Fitting an antibody to the strands and loop of ApaG

The chemical problem at this site was how to grip a surface that mixed greasy side chains, charges and exposed backbone. Much of it was β-strand, where valine and phenylalanine lay among histidines, serines and charged residues, and beside the strands ran a loop of glycines and aliphatic residues. A binder had to cover the nonpolar parts while finding partners for the polar groups it took away from water.

The target was the Co2+/Mg2+ efflux protein ApaG from Flavobacteriales, and the binder was an antibody Fv. Every structure and every effect on binding described here came from computation, with nothing measured.

The target sequence was: MVTRITSGIKISVETQYKGRFVSSDGPLWVFHYHVTITNQGDRAVKLLRRQWNIWDSGAAPTEVEGDGVIGLQPEMSPGESHSYQSGCHLRSGIGYMRGAYRMRDLVTGNFFEVAIPLFQLIAPQRMN

The starting heavy and light chains were: VH: QVQLQQPGSELVRPGASVKLSCKASGYSLFELTVHWVKQRPGQGLEWIGNIILVDGETNYNEKFKRKATLTVDTSSNTAYMELSSLTSEDSAVYFCTVTELYYWGQGTSVTVSS VL: DVVMTQTPLSLPVSLGDQASISCRSSQSLVKKNEKASLHWYLQKPGQSPKLLIYKASNRQSGVPDRFSGSGSGTDFTLKISRVEAEDLGVYFCSQSLKSPYTFGGGTKLEIK

Residues were numbered sequentially along each chain, without an antibody numbering scheme. A script chose the changes, and each variant was built on and compared with the template, meaning the best design up to that point.

In the starting model, heavy CDR-H1 reached target Arg50, with which heavy Glu31 formed a salt bridge. CDR-H2 lay against target Phe21 and Val30, CDR-H3 met the loop from Ile70 to Leu72, and light CDR-L1 ran along the strand from Glu80 to Ser83.

The first variant carried heavy Val54→Ile, at a CDR-H2 position that rested against target Val30. Predicted binding was essentially unchanged. Isoleucine touched the same target residue, so its extra carbon apparently found little more to do, and the template kept its valine.

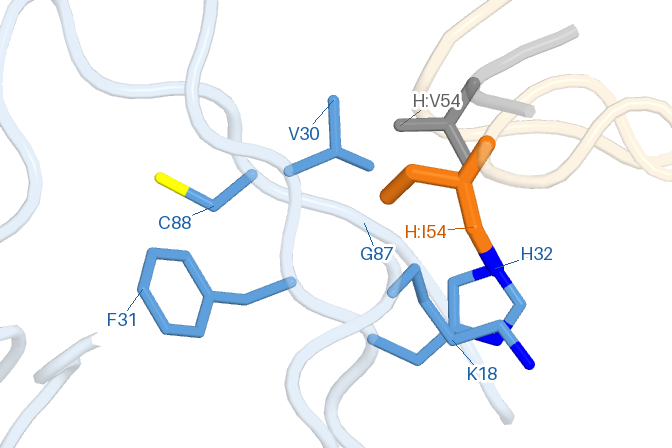
Heavy Val54→Ile near target Val30, His32 and Gly87, with the old binder laid onto the new pose, the old side chain gray, the new one orange and target residues blue. Here and below, any dashes link polar atoms that lie close in one sampled model; the text follows the consensus of the predictions, so the two can differ.

In light CDR-L2, Asn58 made a hydrogen bond to the backbone of target Glu75. The variant with light Asn58→Lys ranked lower and was dropped. It gave no reliable pose, so its contacts could not be read. A short amide may have suited that backbone better than a long, flexible amine, even with acidic target residues nearby.

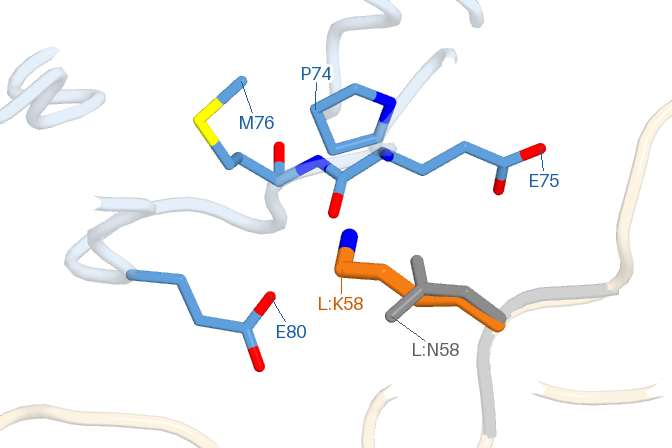
Light Asn58→Lys near target Glu75 and Glu80, with the variant laid onto the earlier design's pose.

Light Ser61→Thr altered a residue of the same loop that only grazed target Gln73. This variant scored level with the template and was not kept. Threonine grazed Gln73 too, and an added methyl group so near the margin probably had little to act on.

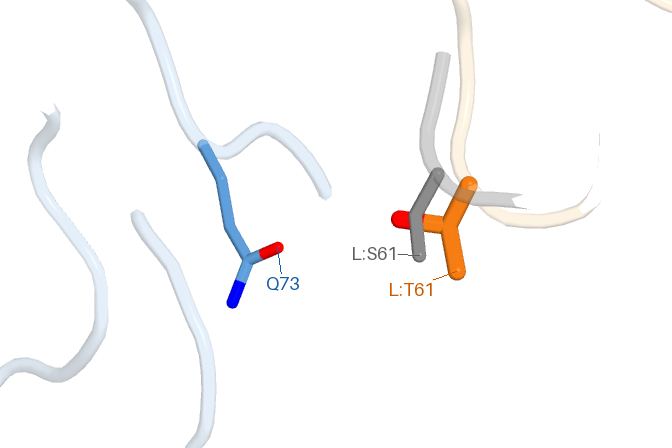
Light Ser61→Thr beside target Gln73.

Next came light Lys55→Arg, also in CDR-L2, where the lysine lay against target His82 and hydrogen-bonded to the backbone of Ser83. Predicted binding was stronger, and this variant became the template. Arginine kept the bond to Ser83 but no longer packed against His82. Its guanidinium group offered more ways to donate a hydrogen bond, though the contacts themselves did not explain the gain.

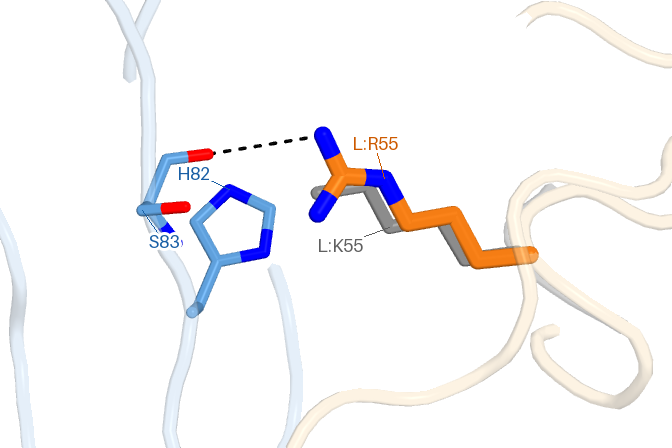
Light Lys55→Arg beside target His82 and Ser83.

Heavy Ser28→Thr and heavy Val54→Lys were then made together. Ser28, in CDR-H1, brushed target Arg50 and Val64, while Val54 in the current template touched Val30 and His89. The variant was a far poorer predicted binder and was discarded. No dependable pose emerged. Putting a charge against a partly nonpolar patch was a plausible cause, but the threonine's share could not be separated out.

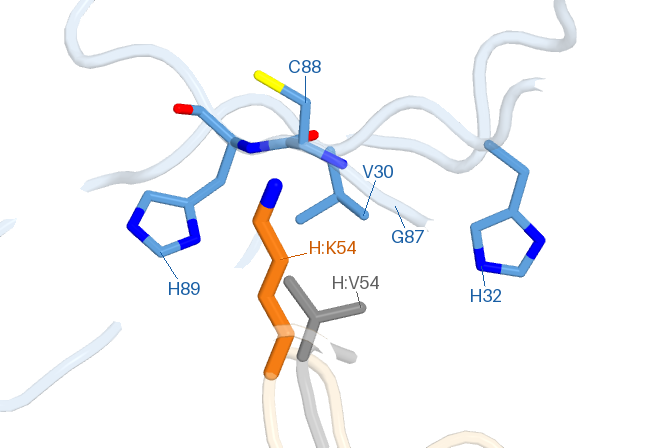
Heavy Val54→Lys near target Val30, His32 and His89, with the variant laid onto the earlier design's pose.

Another variant removed two carboxylates, through heavy Asp55→Ala and light Glu34→Ala. Asp55 had lain against target Phe21 and hydrogen-bonded to His32. Glu34, in CDR-L1, had packed along Ser81 and His82 and bonded to both the side chain and the backbone of Ser83. The pair ranked far below the template, which stayed as it was. The model could not place this binder with confidence. Alanine side chains could supply none of those hydrogen bonds, but either loss, or both, might have been responsible.

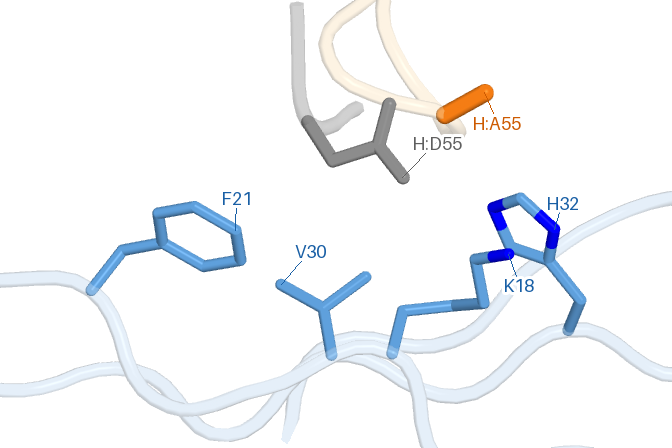
Heavy Asp55→Ala near target Lys18, Phe21, Val30 and His32.

Heavy Val54→Ile then returned, this time alongside light Arg55, with the valine touching target Val30 and His89. Again it scored about the same as the template and was set aside. Isoleucine held the Val30 contact and gave up the one with His89, suggesting that either branched hydrocarbon could serve here.

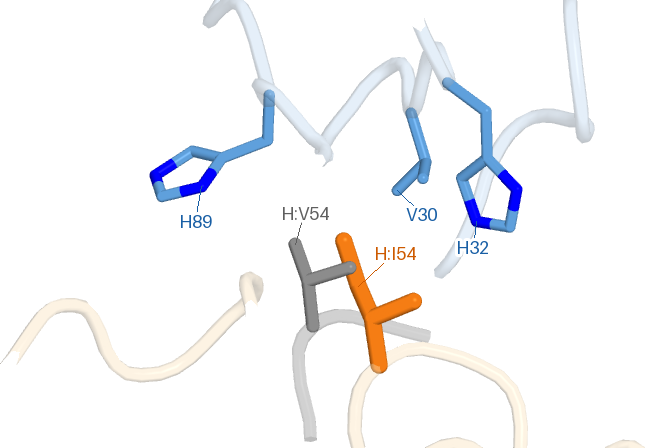
Heavy Val54→Ile among target Val30, His32 and His89.

Light Arg55→Asn replaced the arginine that bonded to the backbone of target Ser83. The change was expected to leave affinity much as it was, and arginine stayed. Asparagine only skimmed His82. Elsewhere, light Glu34 lost its bond to the Ser83 backbone and heavy Tyr27 its packing on Ile70. Since neutral asparagine matched arginine, which had outranked lysine, neither positive charge nor the Ser83 bond seemed to explain the preferences at this position.

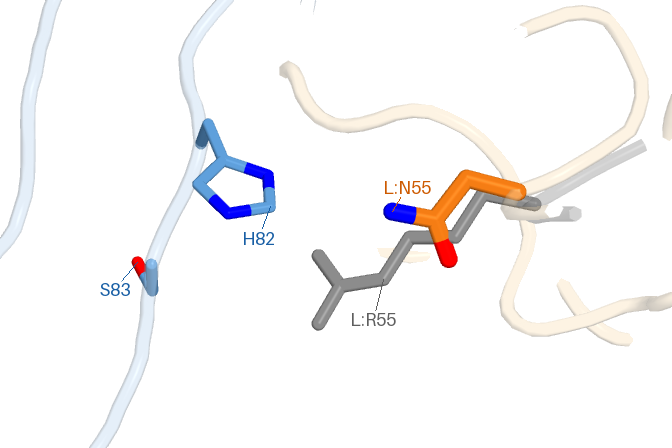
Light Arg55→Asn beside target His82 and Ser83.

Heavy Tyr27, in CDR-H1, leaned on target Ile70 and hydrogen-bonded to the backbone of Ile70 and Gly71. With heavy Tyr27→Ala, the variant ranked neither higher nor lower to any real degree, and the template stood. Alanine made no lasting contact with the target, so the tyrosine apparently contributed less than its well-connected position suggested.

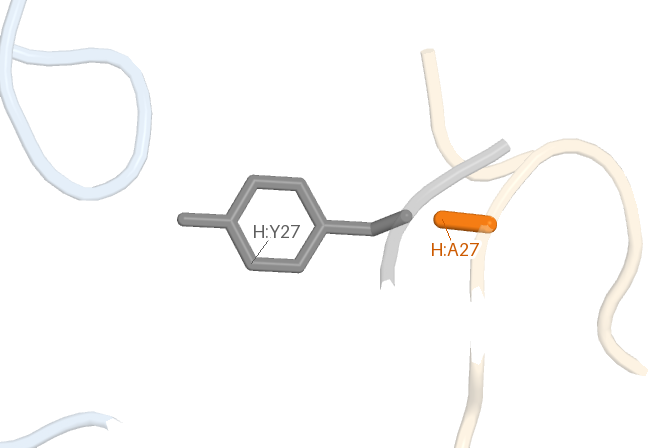
Heavy Tyr27→Ala, with the old binder laid onto the new pose and no target residue near enough to be drawn.

Heavy Tyr27→Gly removed the same ring from the Ile70 and Gly71 loop, leaving no side chain at all. Predicted binding again held steady, and tyrosine was retained. Glycine likewise had no stable contact. One possibility was that the tyrosine's bonds only repaid the cost of taking those groups out of water.

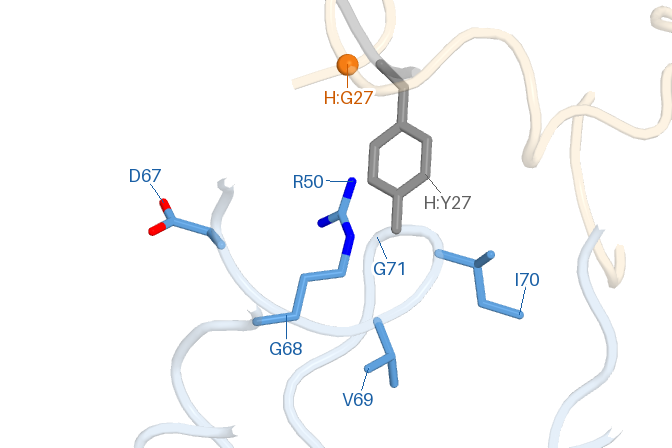
Heavy Tyr27→Gly near target Arg50 and the stretch from Asp67 to Gly71.

Farther along CDR-H1, heavy Phe30→Val shrank a side chain that rested on target His89. The result was a comparable predicted binder, which was not adopted. Valine still reached His89, implying that a modest nonpolar contact was enough without an aromatic ring.

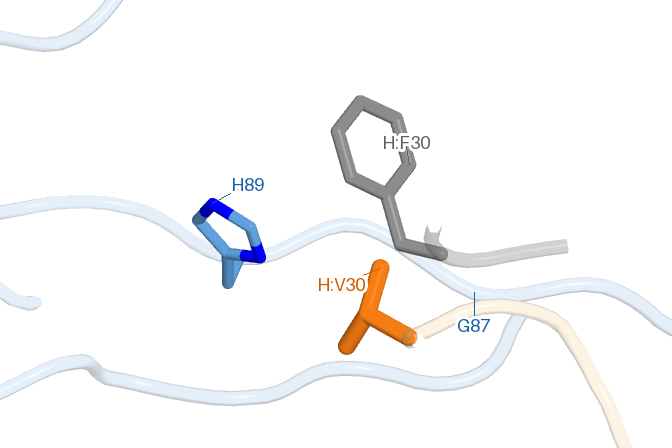
Heavy Phe30→Val near target Gly87 and His89.

Heavy Thr99→Met was paired with light Glu34→Leu. Thr99, in CDR-H3, sat against target Ile70, and Glu34 held the strand from Ser81 to Ser83. Predicted binding was much weaker, and neither change was kept. The pose was too uncertain to interpret. Leucine had no side-chain atoms that could accept bonds from Ser83, and methionine might have crowded Ile70, but the pairing left the cause open.

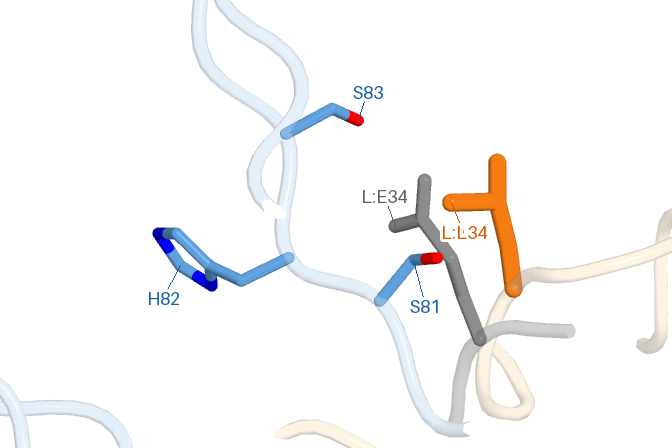
Light Glu34→Leu beside target Ser81, His82 and Ser83.

Light Glu34→Asp, made alone, kept the carboxylate that bonded to target Ser83 while shortening the side chain by one methylene. It scored far below the template and was rejected. Once more there was no trustworthy pose. Here the loss belonged to a single change, and negative charge alone was evidently insufficient. Glutamate probably supplied both the acceptor and the reach to deliver it, a reading that also fitted the variants containing alanine and leucine here.

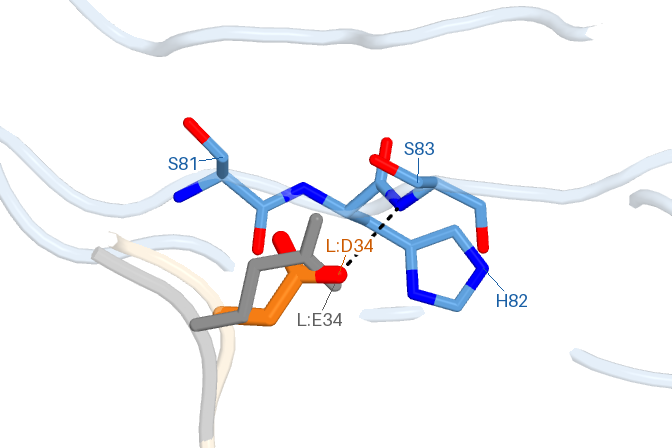
Light Glu34→Asp beside target Ser81, His82 and Ser83.

Back in CDR-H2, heavy Val54→Ile was combined with heavy Asp55→Met. The valine had touched target Val30 and His89, and the aspartate Phe21 and His32. This variant ranked far higher and became the new template.

The pose shifted. Ile54 now lay on target Gly87 and used its backbone to hydrogen-bond to His89. Met55 bonded to His32 through its own backbone and packed across His32, Gln85 and Ser86. Heavy Leu32 gained contact with Ile70, and heavy Tyr27 a bond to Arg50, while heavy Glu57 traded its salt bridge with Lys18 for packing on His32. Heavy Tyr27 and Tyr103 lost their packing on Ile70 and Gly71, respectively.

Because isoleucine alone had made no difference, the gain pointed to methionine or to the two acting together. A flexible, uncharged side chain may have let the loop settle against the strands without burying a carboxylate. The aspartate was thus replaceable, which cast more suspicion on light Glu34 in the earlier double-alanine variant.

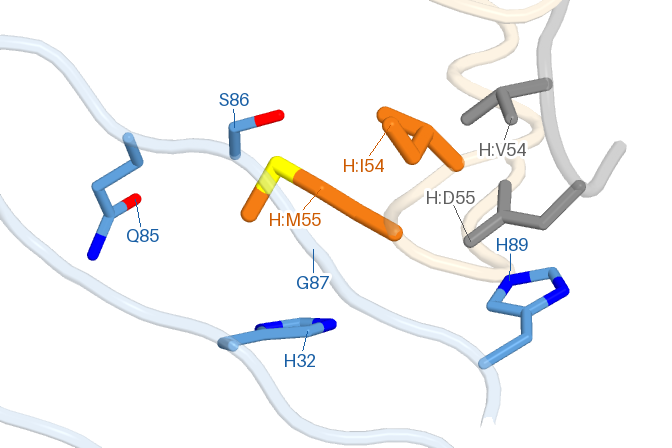
Heavy Asp55→Met and Val54→Ile near target His32, Gln85, Ser86, Gly87 and His89, with the old binder laid onto the new pose.

On that template, heavy Phe30→Trp enlarged the ring touching target His89, and light Lys35→His replaced the CDR-L1 partner in a salt bridge with Glu80. Together they were expected to reduce affinity, so both were left behind. Tryptophan still lay on His89, but histidine made no consistent contact, and neighboring light Glu34 stopped packing on Ser81 and His82. Heavy Tyr27 regained contacts with Ile70, and light Arg55 with Ser83, without making up the difference. A loosened CDR-L1 was a reasonable explanation, although the bulkier tryptophan could not be ruled out.

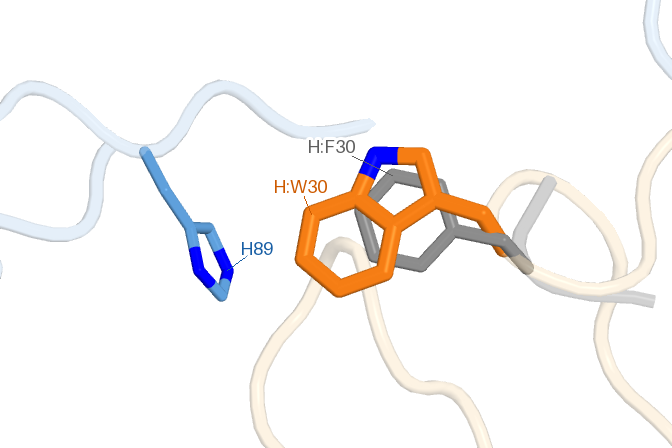
Heavy Phe30→Trp beside target His89.

Heavy Gly56→Leu added a side chain at a CDR-H2 position that had scarcely reached target His89. The variant was a better predicted binder and took over as the template. Leucine packed against Phe21 and Val30, which heavy positions 55 and 54 had covered before the pose shifted. It most likely helped by burying that nonpolar patch again.

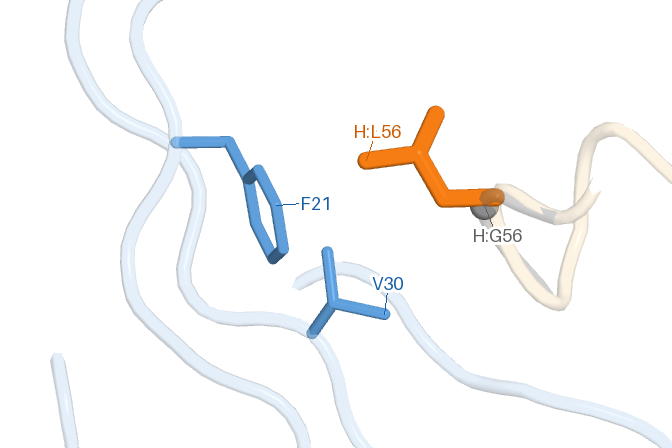
Heavy Gly56→Leu beside target Phe21 and Val30.

That variant was the best design overall. It carried light Lys55→Arg with heavy Val54→Ile, Asp55→Met and Gly56→Leu, and it ranked far above the starting antibody, with a confidently modelled interface. In this model, light Arg55 hydrogen-bonded to target His82.

The final sequences were: VH: QVQLQQPGSELVRPGASVKLSCKASGYSLFELTVHWVKQRPGQGLEWIGNIILIMLETNYNEKFKRKATLTVDTSSNTAYMELSSLTSEDSAVYFCTVTELYYWGQGTSVTVSS VL: DVVMTQTPLSLPVSLGDQASISCRSSQSLVKKNEKASLHWYLQKPGQSPKLLIYRASNRQSGVPDRFSGSGSGTDFTLKISRVEAEDLGVYFCSQSLKSPYTFGGGTKLEIK

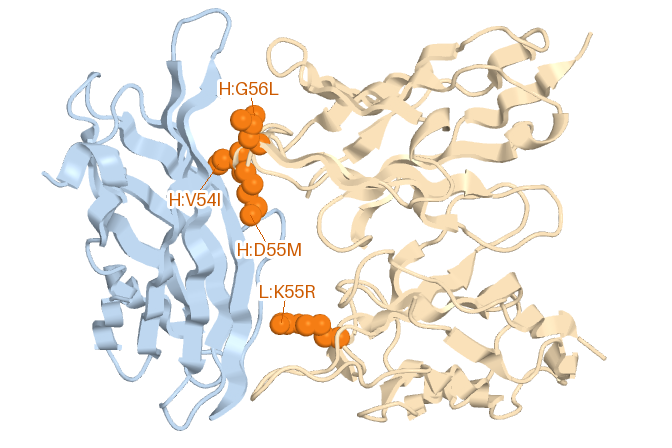
The whole final complex, with the target pale blue, the binder pale orange and the side chains that differ from the start as orange spheres.

For this target, the predictions favored a nonpolar CDR-H2 and a precisely placed polar CDR-L1. They preferred a branched hydrocarbon at heavy 54, methionine at heavy 55 over target His32, Gln85 and Ser86, and leucine at heavy 56 to cover Phe21 and Val30. On the light chain, they favored full-length glutamate at 34 for target Ser83, asparagine over lysine at 58, and arginine over lysine at 55, where asparagine also served. Less certainly, they supported keeping light Lys35 opposite Glu80.

The final model also relied on heavy Glu31 pairing with target Arg50 and on CDR-H3 covering Ile70 to Leu72, though neither was tested in isolation. Heavy 27 and 30 tolerated smaller residues before the pose shifted, and light 61 accepted threonine. What the predictions argued against most clearly was shortening light Glu34, followed, on the evidence of paired changes, by stripping its carboxylate or putting lysine at heavy 54.